# Nanobody variants against a cis-CaaD-like tautomerase

The target is a tautomerase cis-CaaD-like domain-containing protein from leotiomyceta.

Target sequence: MPRWLIQHSPNTLTPEEKSHLAQQITQAYVGFGLPAFYVQVHFIEQPAGTSFIGGEQHPNFVALTIYHLARTMTSDEQRQGFLKRIDAFLTPMFEPKGIDWEYFVTEAPRDLWKINGLAPPAAGSEEEKVWVRENRPVRF

Starting nanobody, numbered sequentially along the chain: EVQLVESGGGLVQPGRSLTLSCAASGFISYMSAMGWYRQAPGKQRELVAAIGDNYTMYADSVKGRFTISRDNAKNSIYLQMNSLRPEDTALYYCAAFELYKGDSYWGQGTQVTVSS

A model of the two together, with the target as the first chain:
Amino acid sequence: MPRWLIQHSPNTLTPEEKSHLAQQITQAYVGFGLPAFYVQVHFIEQPAGTSFIGGEQHPNFVALTIYHLARTMTSDEQRQGFLKRIDAFLTPMFEPKGIDWEYFVTEAPRDLWKINGLAPPAAGSEEEKVWVRENRPVRF
Amino acid sequence: EVQLVESGGGLVQPGRSLTLSCAASGFISYMSAMGWYRQAPGKQRELVAAIGDNYTMYADSVKGRFTISRDNAKNSIYLQMNSLRPEDTALYYCAAFELYKGDSYWGQGTQVTVSS
């Protein structure tokens, strides 16, 4: 887990754009050494008339909620670097289409986290490297 | 600072092969993700293939035709492009990223043109 919930208006993102964004998000985290299967990207299309921004319907909005458990950011430098990296994905996709978008990151305690009934291995551990190589939960 | 230099682009006929190379100079963290991106005229830049420690990833449109590889001794990555199609025509970029530092490193791009 990283988990990205991407709520959007019905005609905001094409299937190709969704696939491209999901691959970029996945690449960013696996490049940092996370197992690929930790990365979840879920697109949630909002029915017409069900999304209000400032009390008014907004036909062209994307709301992204980013959950982190596997890693936490411990310095302002890490946090600002992460935001800069995320903006590099999102701005080229959304700004030319006139999309308004907003995201935030929430971090949660990793010890309240299970995958298929297993406690995920500690960050940077040899066990995590096995989960990276196998790209699935592995019982030891 | 990382500098990335691509080479190997050119004009090729459909069905032929081409190998792109990207040489990195400067220090590259083992935590850095590297990959190939491409941008066709009028389209957004898209991921083609990525490589890191114990992982590779490919865009669906190139899977089975393209192979990314890395030579740590030469500080280089490669893209073997087989069975090229006209829709593979694009400017191909080598890139490297660090998730928590925000740094992005891009080459200048190498043109690949696939036409009869």

Every structure and every change in binding described here is a computational prediction, and none has been measured.

1. The first trial makes two swaps in the binder's CDR3, L99W and K101Y. In the starting design, which serves as the current lead, Leu99 nestles among target Ala28, Tyr29, Phe32 and Phe82, while Lys101 grazes target Gly81. Engineered into the lead, the pair is predicted to loosen binding greatly. The variant has no reliable placement on the target, so its contacts are unknown. Tryptophan may be too large for the space leucine fills, though the two swaps cannot be separated.

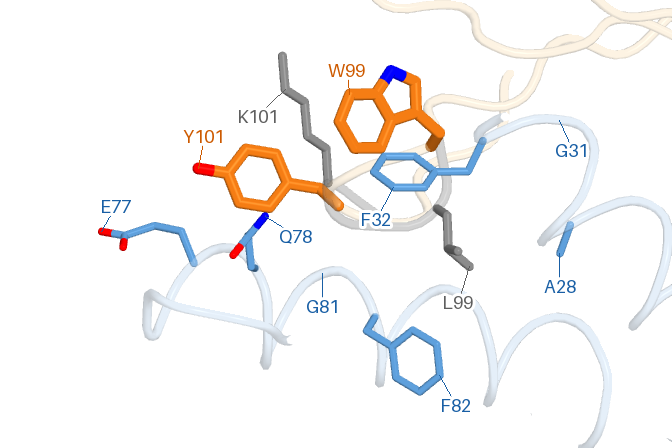
L99W and K101Y overlaid on the lead's pose, with old side chains in gray, new ones in orange, and target residues including Ala28, Phe32, Gly81 and Phe82 in blue. The close-ups each come from a single predicted structure, whose polar contacts are dashed; the discussion ignores those that don't recur across predictions.

2. F97Q replaces a CDR3 phenylalanine that rests against target Gln27 and Arg85. As a variant of the current lead, it is predicted to be a weaker binder. No dependable bound structure emerges. A flat ring can lie along the carbon chains of glutamine and arginine, and a flexible amide probably covers that surface less well.

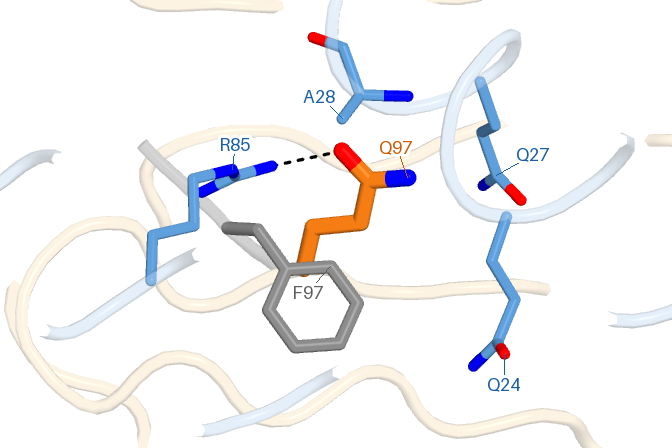
F97Q beside target Gln24, Gln27, Ala28 and Arg85.

3. This trial combines M31D with F97N. Met31, in CDR1, leans on target Phe32, and binder Phe97 meets target Gln27 and Arg85. Given both swaps, the variant is expected to fall far short of the current lead in binding. Its position on the target is uncertain. Two hydrophobic side chains become short and polar at once, so lost packing is a plausible cause.

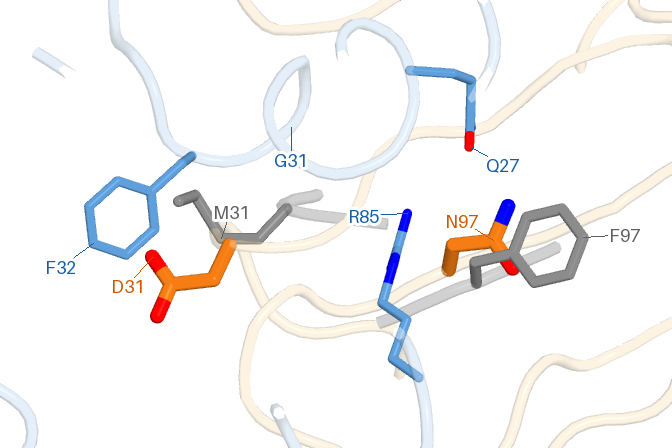
F97N and M31D with target Gln27, Gly31, Phe32 and Arg85.

4. F97I and G102K both fall in CDR3. Binder Phe97 lies against target Gln27 and Arg85, and Gly102 shares a backbone-to-backbone hydrogen bond with target Gly81. Placed in the current lead, the swaps shift predicted binding sharply for the worse. The new contacts cannot be assigned. Where two backbones approach this closely there may be little room for lysine, and branched isoleucine may also be a poor substitute for a ring.

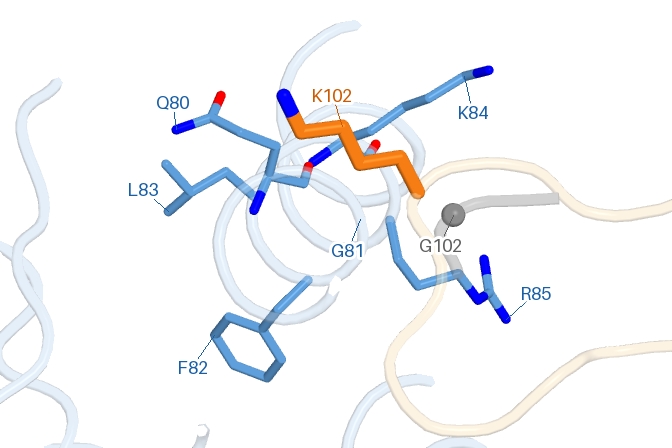
G102K overlaid on the lead's pose, alongside target Gln80 through Arg85.

5. Y55F removes the hydroxyl from a CDR2 tyrosine that contacts target Val30, and G102Y adds a ring where the binder's backbone bonds to target Gly81. The pair is flagged for a possible large loss of predicted affinity. No trustworthy pose results. Crowding or distortion of the loop at position 102 would fit this trial and the previous one, although neither changes the glycine alone.

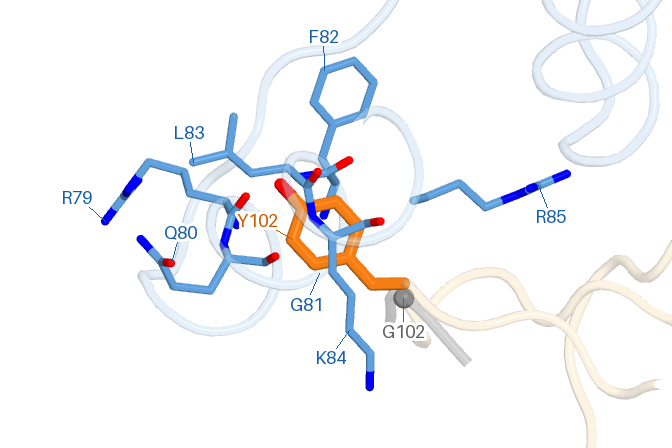
G102Y superimposed on the lead's pose, with target Arg79 through Arg85.

6. Y30D in CDR1 and D103E in CDR3 alter two residues that have no consistent contact with the target. The variant is predicted to leave the nanobody better able to bind. Asp30 now brushes target Gly31, Glu103 just reaches target Lys84, and binder Leu99 gains a main-chain hydrogen bond with the backbone of target Phe82. The longer acid may bring its negative charge nearer the lysine, but the direct contacts are light and neither swap can take sole credit. Both carry forward into the current lead.

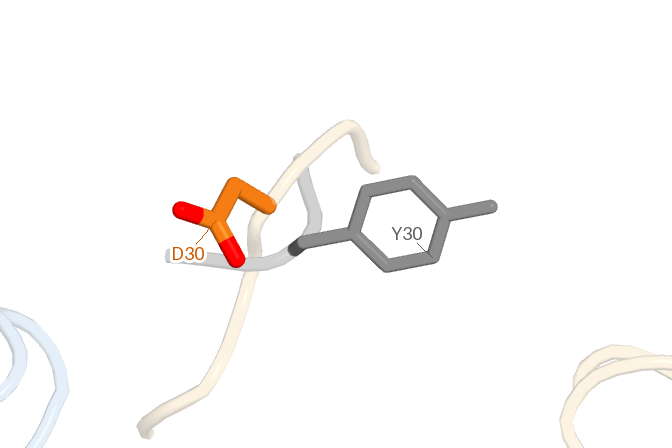
Y30D on the binder, with no target residue near enough to be drawn.

7. A33Q and S104W enlarge two small binder residues. Ala33, in CDR1, lightly touches target Gln27 and Gly31, and Ser104, in CDR3, skims target Arg85 and Ala88. Built into the current lead, the swaps loosen modelled binding severely. The complex has no well-defined arrangement. Light contact does not necessarily mean spare room, and either larger side chain could hold the surfaces apart.

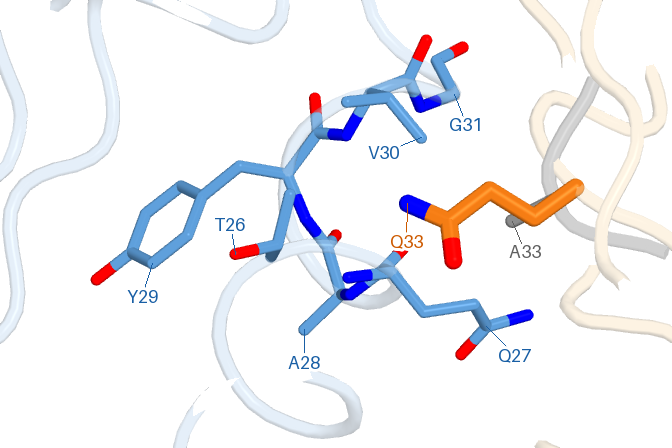
A33Q laid onto the lead's pose, next to target Thr26 through Gly31.

8. Y100N changes a CDR3 tyrosine surrounded by target Phe32, Met73, Gln78 and Phe82. This variant of the current lead is computed to be a much weaker binder. Asn100 cannot be placed with confidence. Because the swap stands alone, the loss belongs to position 100, and the likely reason is that a short amide cannot fill a site lined by two aromatic rings and a methionine.

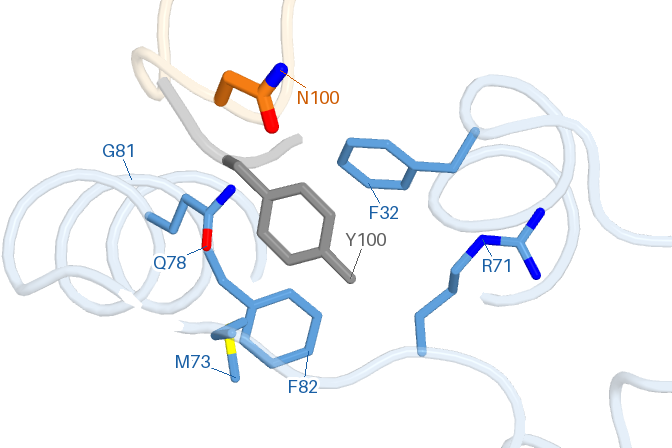
Y100N among target Phe32, Arg71, Met73, Gln78, Gly81 and Phe82.

9. S32E comes with L99S. Binder Ser32, in CDR1, sits against target Gly31, while Leu99 contacts target Ala28, Tyr29, Phe32, Phe82 and Arg85 and bonds to the Phe82 backbone. With these swaps, binding is expected to fall well below that of the current lead. There is no reliable structure to inspect. Serine probably leaves the hydrophobic pocket underfilled, and glutamate may press a charge against the target's backbone.

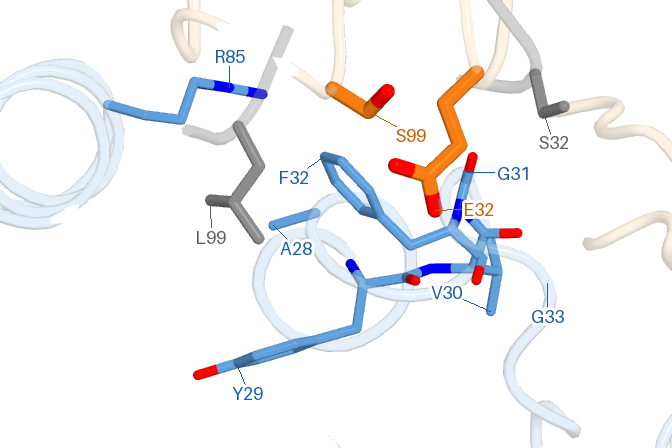
L99S and S32E overlaid on the lead's pose, with target Ala28 through Gly33 and Arg85.

10. F97Y adds a single hydroxyl to the binder ring that lies on target Gln27 and Arg85. Introduced into the current lead, it gives a large unfavorable shift in computed binding. The bound arrangement becomes uncertain. Aromatic character alone is evidently insufficient here. The ring's tip may point into a confined space where a hydroxyl finds neither room nor a hydrogen-bond partner.

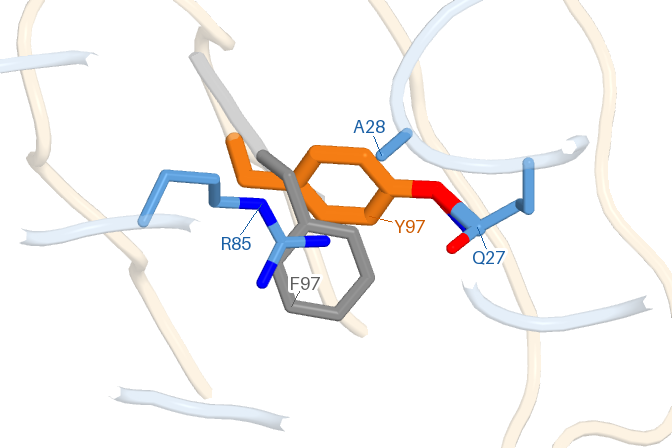
F97Y near target Gln27, Ala28 and Arg85.

11. F97N, this time alone, removes the same ring from target Gln27 and Arg85. The prediction flags a possible affinity loss. Asn97 keeps the contact with Arg85 but loses Gln27. Binder Leu99 gives up its backbone bond with target Phe82, while framework Gln44 gains a hydrogen bond to the backbone of target Met93. Both amides tried alone at position 97 cost less than tyrosine, suggesting that the site tolerates underfilling better than extra length.

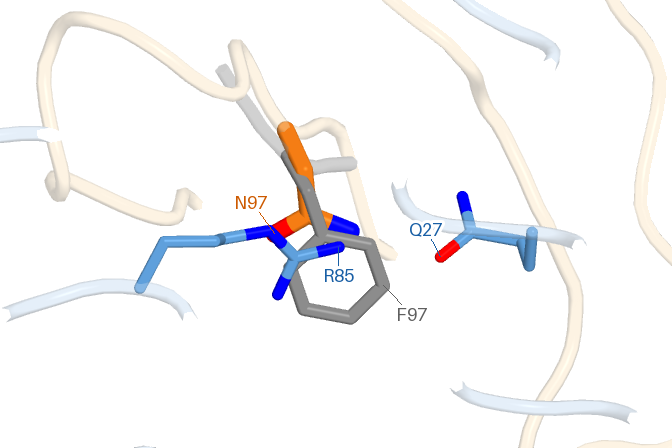
F97N with target Gln27 and Arg85.

12. A33L and Y55L introduce two leucines into the binder. Ala33 makes glancing contact with target Gln27 and Gly31, and Tyr55 now rests on target Val30 and Ala36. The modelled variant leaves the nanobody far less able to bind. Its contacts remain unresolved. As in trial 7, a larger residue at position 33 may collide with the target helix, though losing the ring at position 55 could also contribute.

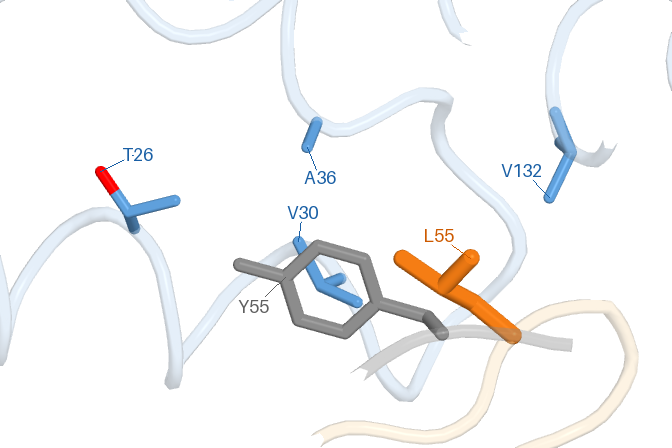
Y55L with target Thr26, Val30, Ala36 and Val132.

13. Y55R is paired with L99F. Binder Tyr55 covers target Val30 and Ala36, and Leu99 occupies the site formed by target Ala28, Tyr29, Phe32, Phe82 and Arg85. Engineered into the current lead, the swaps are predicted to weaken binding greatly. No convincing pose is obtained. Arginine brings charge to a nonpolar patch, and phenylalanine, although hydrophobic, may be too broad for leucine's place.

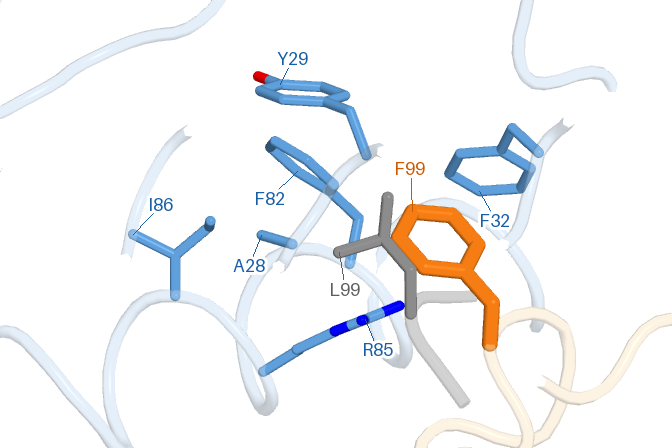
L99F among target Ala28, Tyr29, Phe32, Phe82, Arg85 and Ile86.

14. N54D and S104D add two acids to the binder. Asn54, in CDR2, lies against target Arg133, and Ser104 only brushes target Arg85 and Ala88. As a variant of the current lead, this is predicted to be a stronger binder. Asp54 stays on Arg133, and Asp104 forms a salt bridge with Arg85. Binder Ala33 settles onto target Gln27, and Phe97 adds target Ala28 and Phe89. Meanwhile, binder Leu99 loses its contact with target Arg85 and its backbone bond with Phe82, and binder Gly102 loses its bond with target Gly81. Matching acids to arginines probably outweighs those losses, though each swap's share is unknown. Both join the current lead.

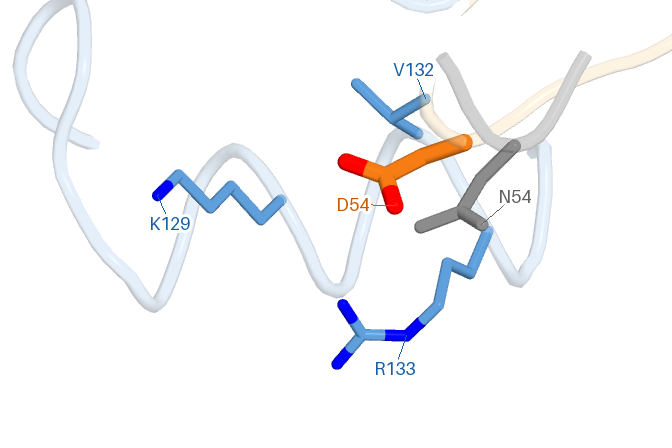
N54D near target Lys129, Val132 and Arg133.

15. M31I and L99F keep both binder positions hydrophobic. Met31 touches target Phe32, and Leu99 fits among target Ala28, Tyr29, Phe32 and Phe82. Given the pair, the variant is expected to trail the current lead in binding by a wide margin. Its interface cannot be read reliably. L99F has now fared poorly with two different partners, which suggests, without proving, that the pocket selects for shape as well as hydrophobicity.

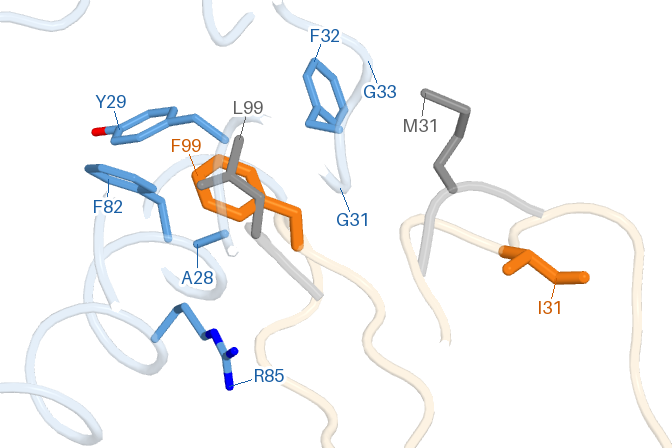
L99F and M31I with target residues including Ala28, Tyr29, Phe32 and Phe82.

16. L99K and D104E change two CDR3 residues: the leucine enclosed by target Ala28, Tyr29, Phe32 and Phe82, and the aspartate paired with target Arg85. Placed in the current lead, they move predicted binding strongly in the unfavorable direction. No firm placement emerges. Burying lysine's charge among aromatic rings is a likely cost, and the longer acid may also disturb the salt bridge.

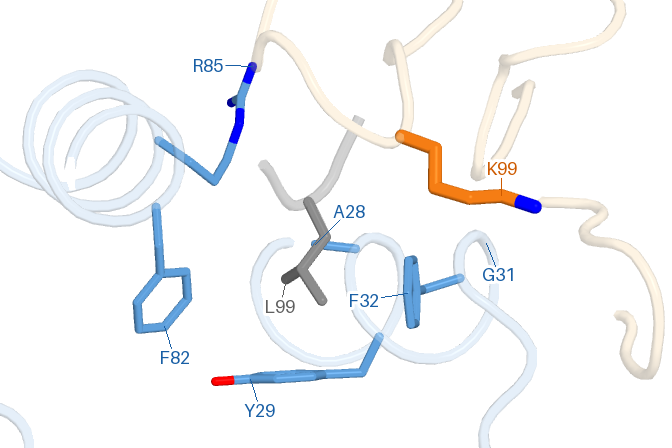
L99K superimposed on the lead's pose, with target Ala28, Tyr29, Gly31, Phe32, Phe82 and Arg85.

17. K101S shortens a CDR3 lysine whose backbone now hydrogen-bonds to target Arg85. The swap is flagged for a possible large gain in predicted affinity. Ser101 only grazes target Gly81 and Lys84. Elsewhere, binder Ser32 gains a hydrogen bond to the backbone of target Gly31, Ala33 meets target Val30, and the backbone of framework Leu47 bonds to target His20. Binder Met31, Tyr55 and Phe97 lose contact with target Phe32, Val30 and Ala28, respectively. Serine's own contacts do not explain so large a gain, but removing a positive charge near target Lys84 and Arg85 may relieve repulsion. This variant becomes the current lead.

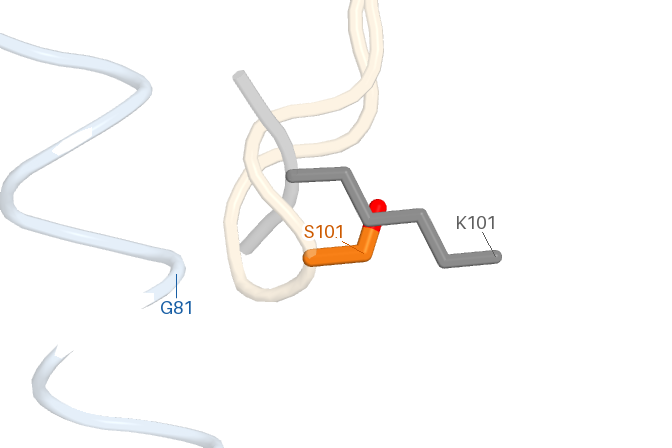
K101S beside target Gly81.

18. E98Y replaces a CDR3 glutamate whose backbone hydrogen-bonds to target Arg85. The swap is predicted to leave the nanobody less able to bind. Tyr98 keeps that bond. The backbones of binder Arg45 and Leu47 gain bonds to target His20 and Gln23, respectively, and Tyr55 gains one to target Asn135, but the three contacts gained elsewhere in trial 17 disappear. Losing a negative charge near the target's basic residues may account for the decline. The swap is not kept.

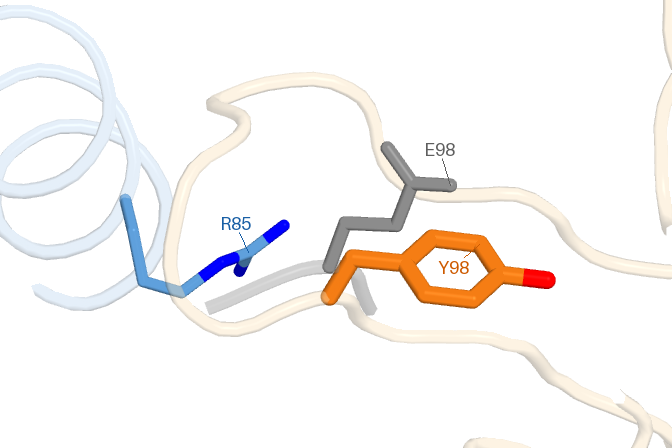
E98Y beside target Arg85.

The best design overall is the variant from trial 17, which carries Y30D, N54D, K101S, D103E and S104D. It is predicted to bind far better than the starting nanobody, and its interface is modelled with confidence.

Final sequence: EVQLVESGGGLVQPGRSLTLSCAASGFISDMSAMGWYRQAPGKQRELVAAIGDDYTMYADSVKGRFTISRDNAKNSIYLQMNSLRPEDTALYYCAAFELYSGEDYWGQGTQVTVSS

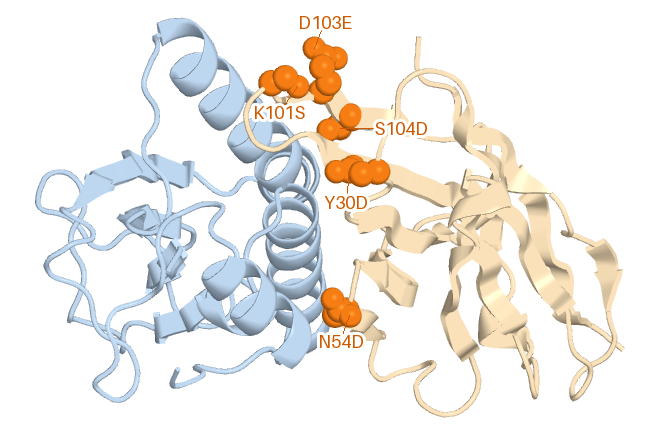
The whole final complex, with the target in pale blue, the binder in pale orange, and side chains that differ from the start as orange spheres.

The predictions favor a binder whose CDR3 supplies a closely fitted hydrophobic core. Phe97 lies on target Gln27, Arg85 and Phe89, Leu99 fills the space among target Ala28, Tyr29, Phe32 and Phe82, and Tyr100 covers target Phe32, Met73, Gln78 and Phe82. Single swaps support an unsubstituted ring at position 97 and tyrosine over a short amide at 100. The case for leucine at 99 is consistent but rests on paired swaps.

Around that core, the predictions favor acids facing the target's basic residues: Glu103 at target Lys84, Asp104 at target Arg85 and Asp54 at target Arg133. They also favor keeping binder Glu98 and using serine rather than lysine at 101. Binder Tyr37, Leu47, Ala50, Met57 and Tyr58 add contacts along the target helix from His20 to Gln27, although their preferences are untested.

The changes to avoid are polar groups or extra bulk in the hydrophobic core, positive charge near target Lys84 and Arg85, and, on the evidence of paired swaps, large side chains in place of binder Ala33 or Gly102.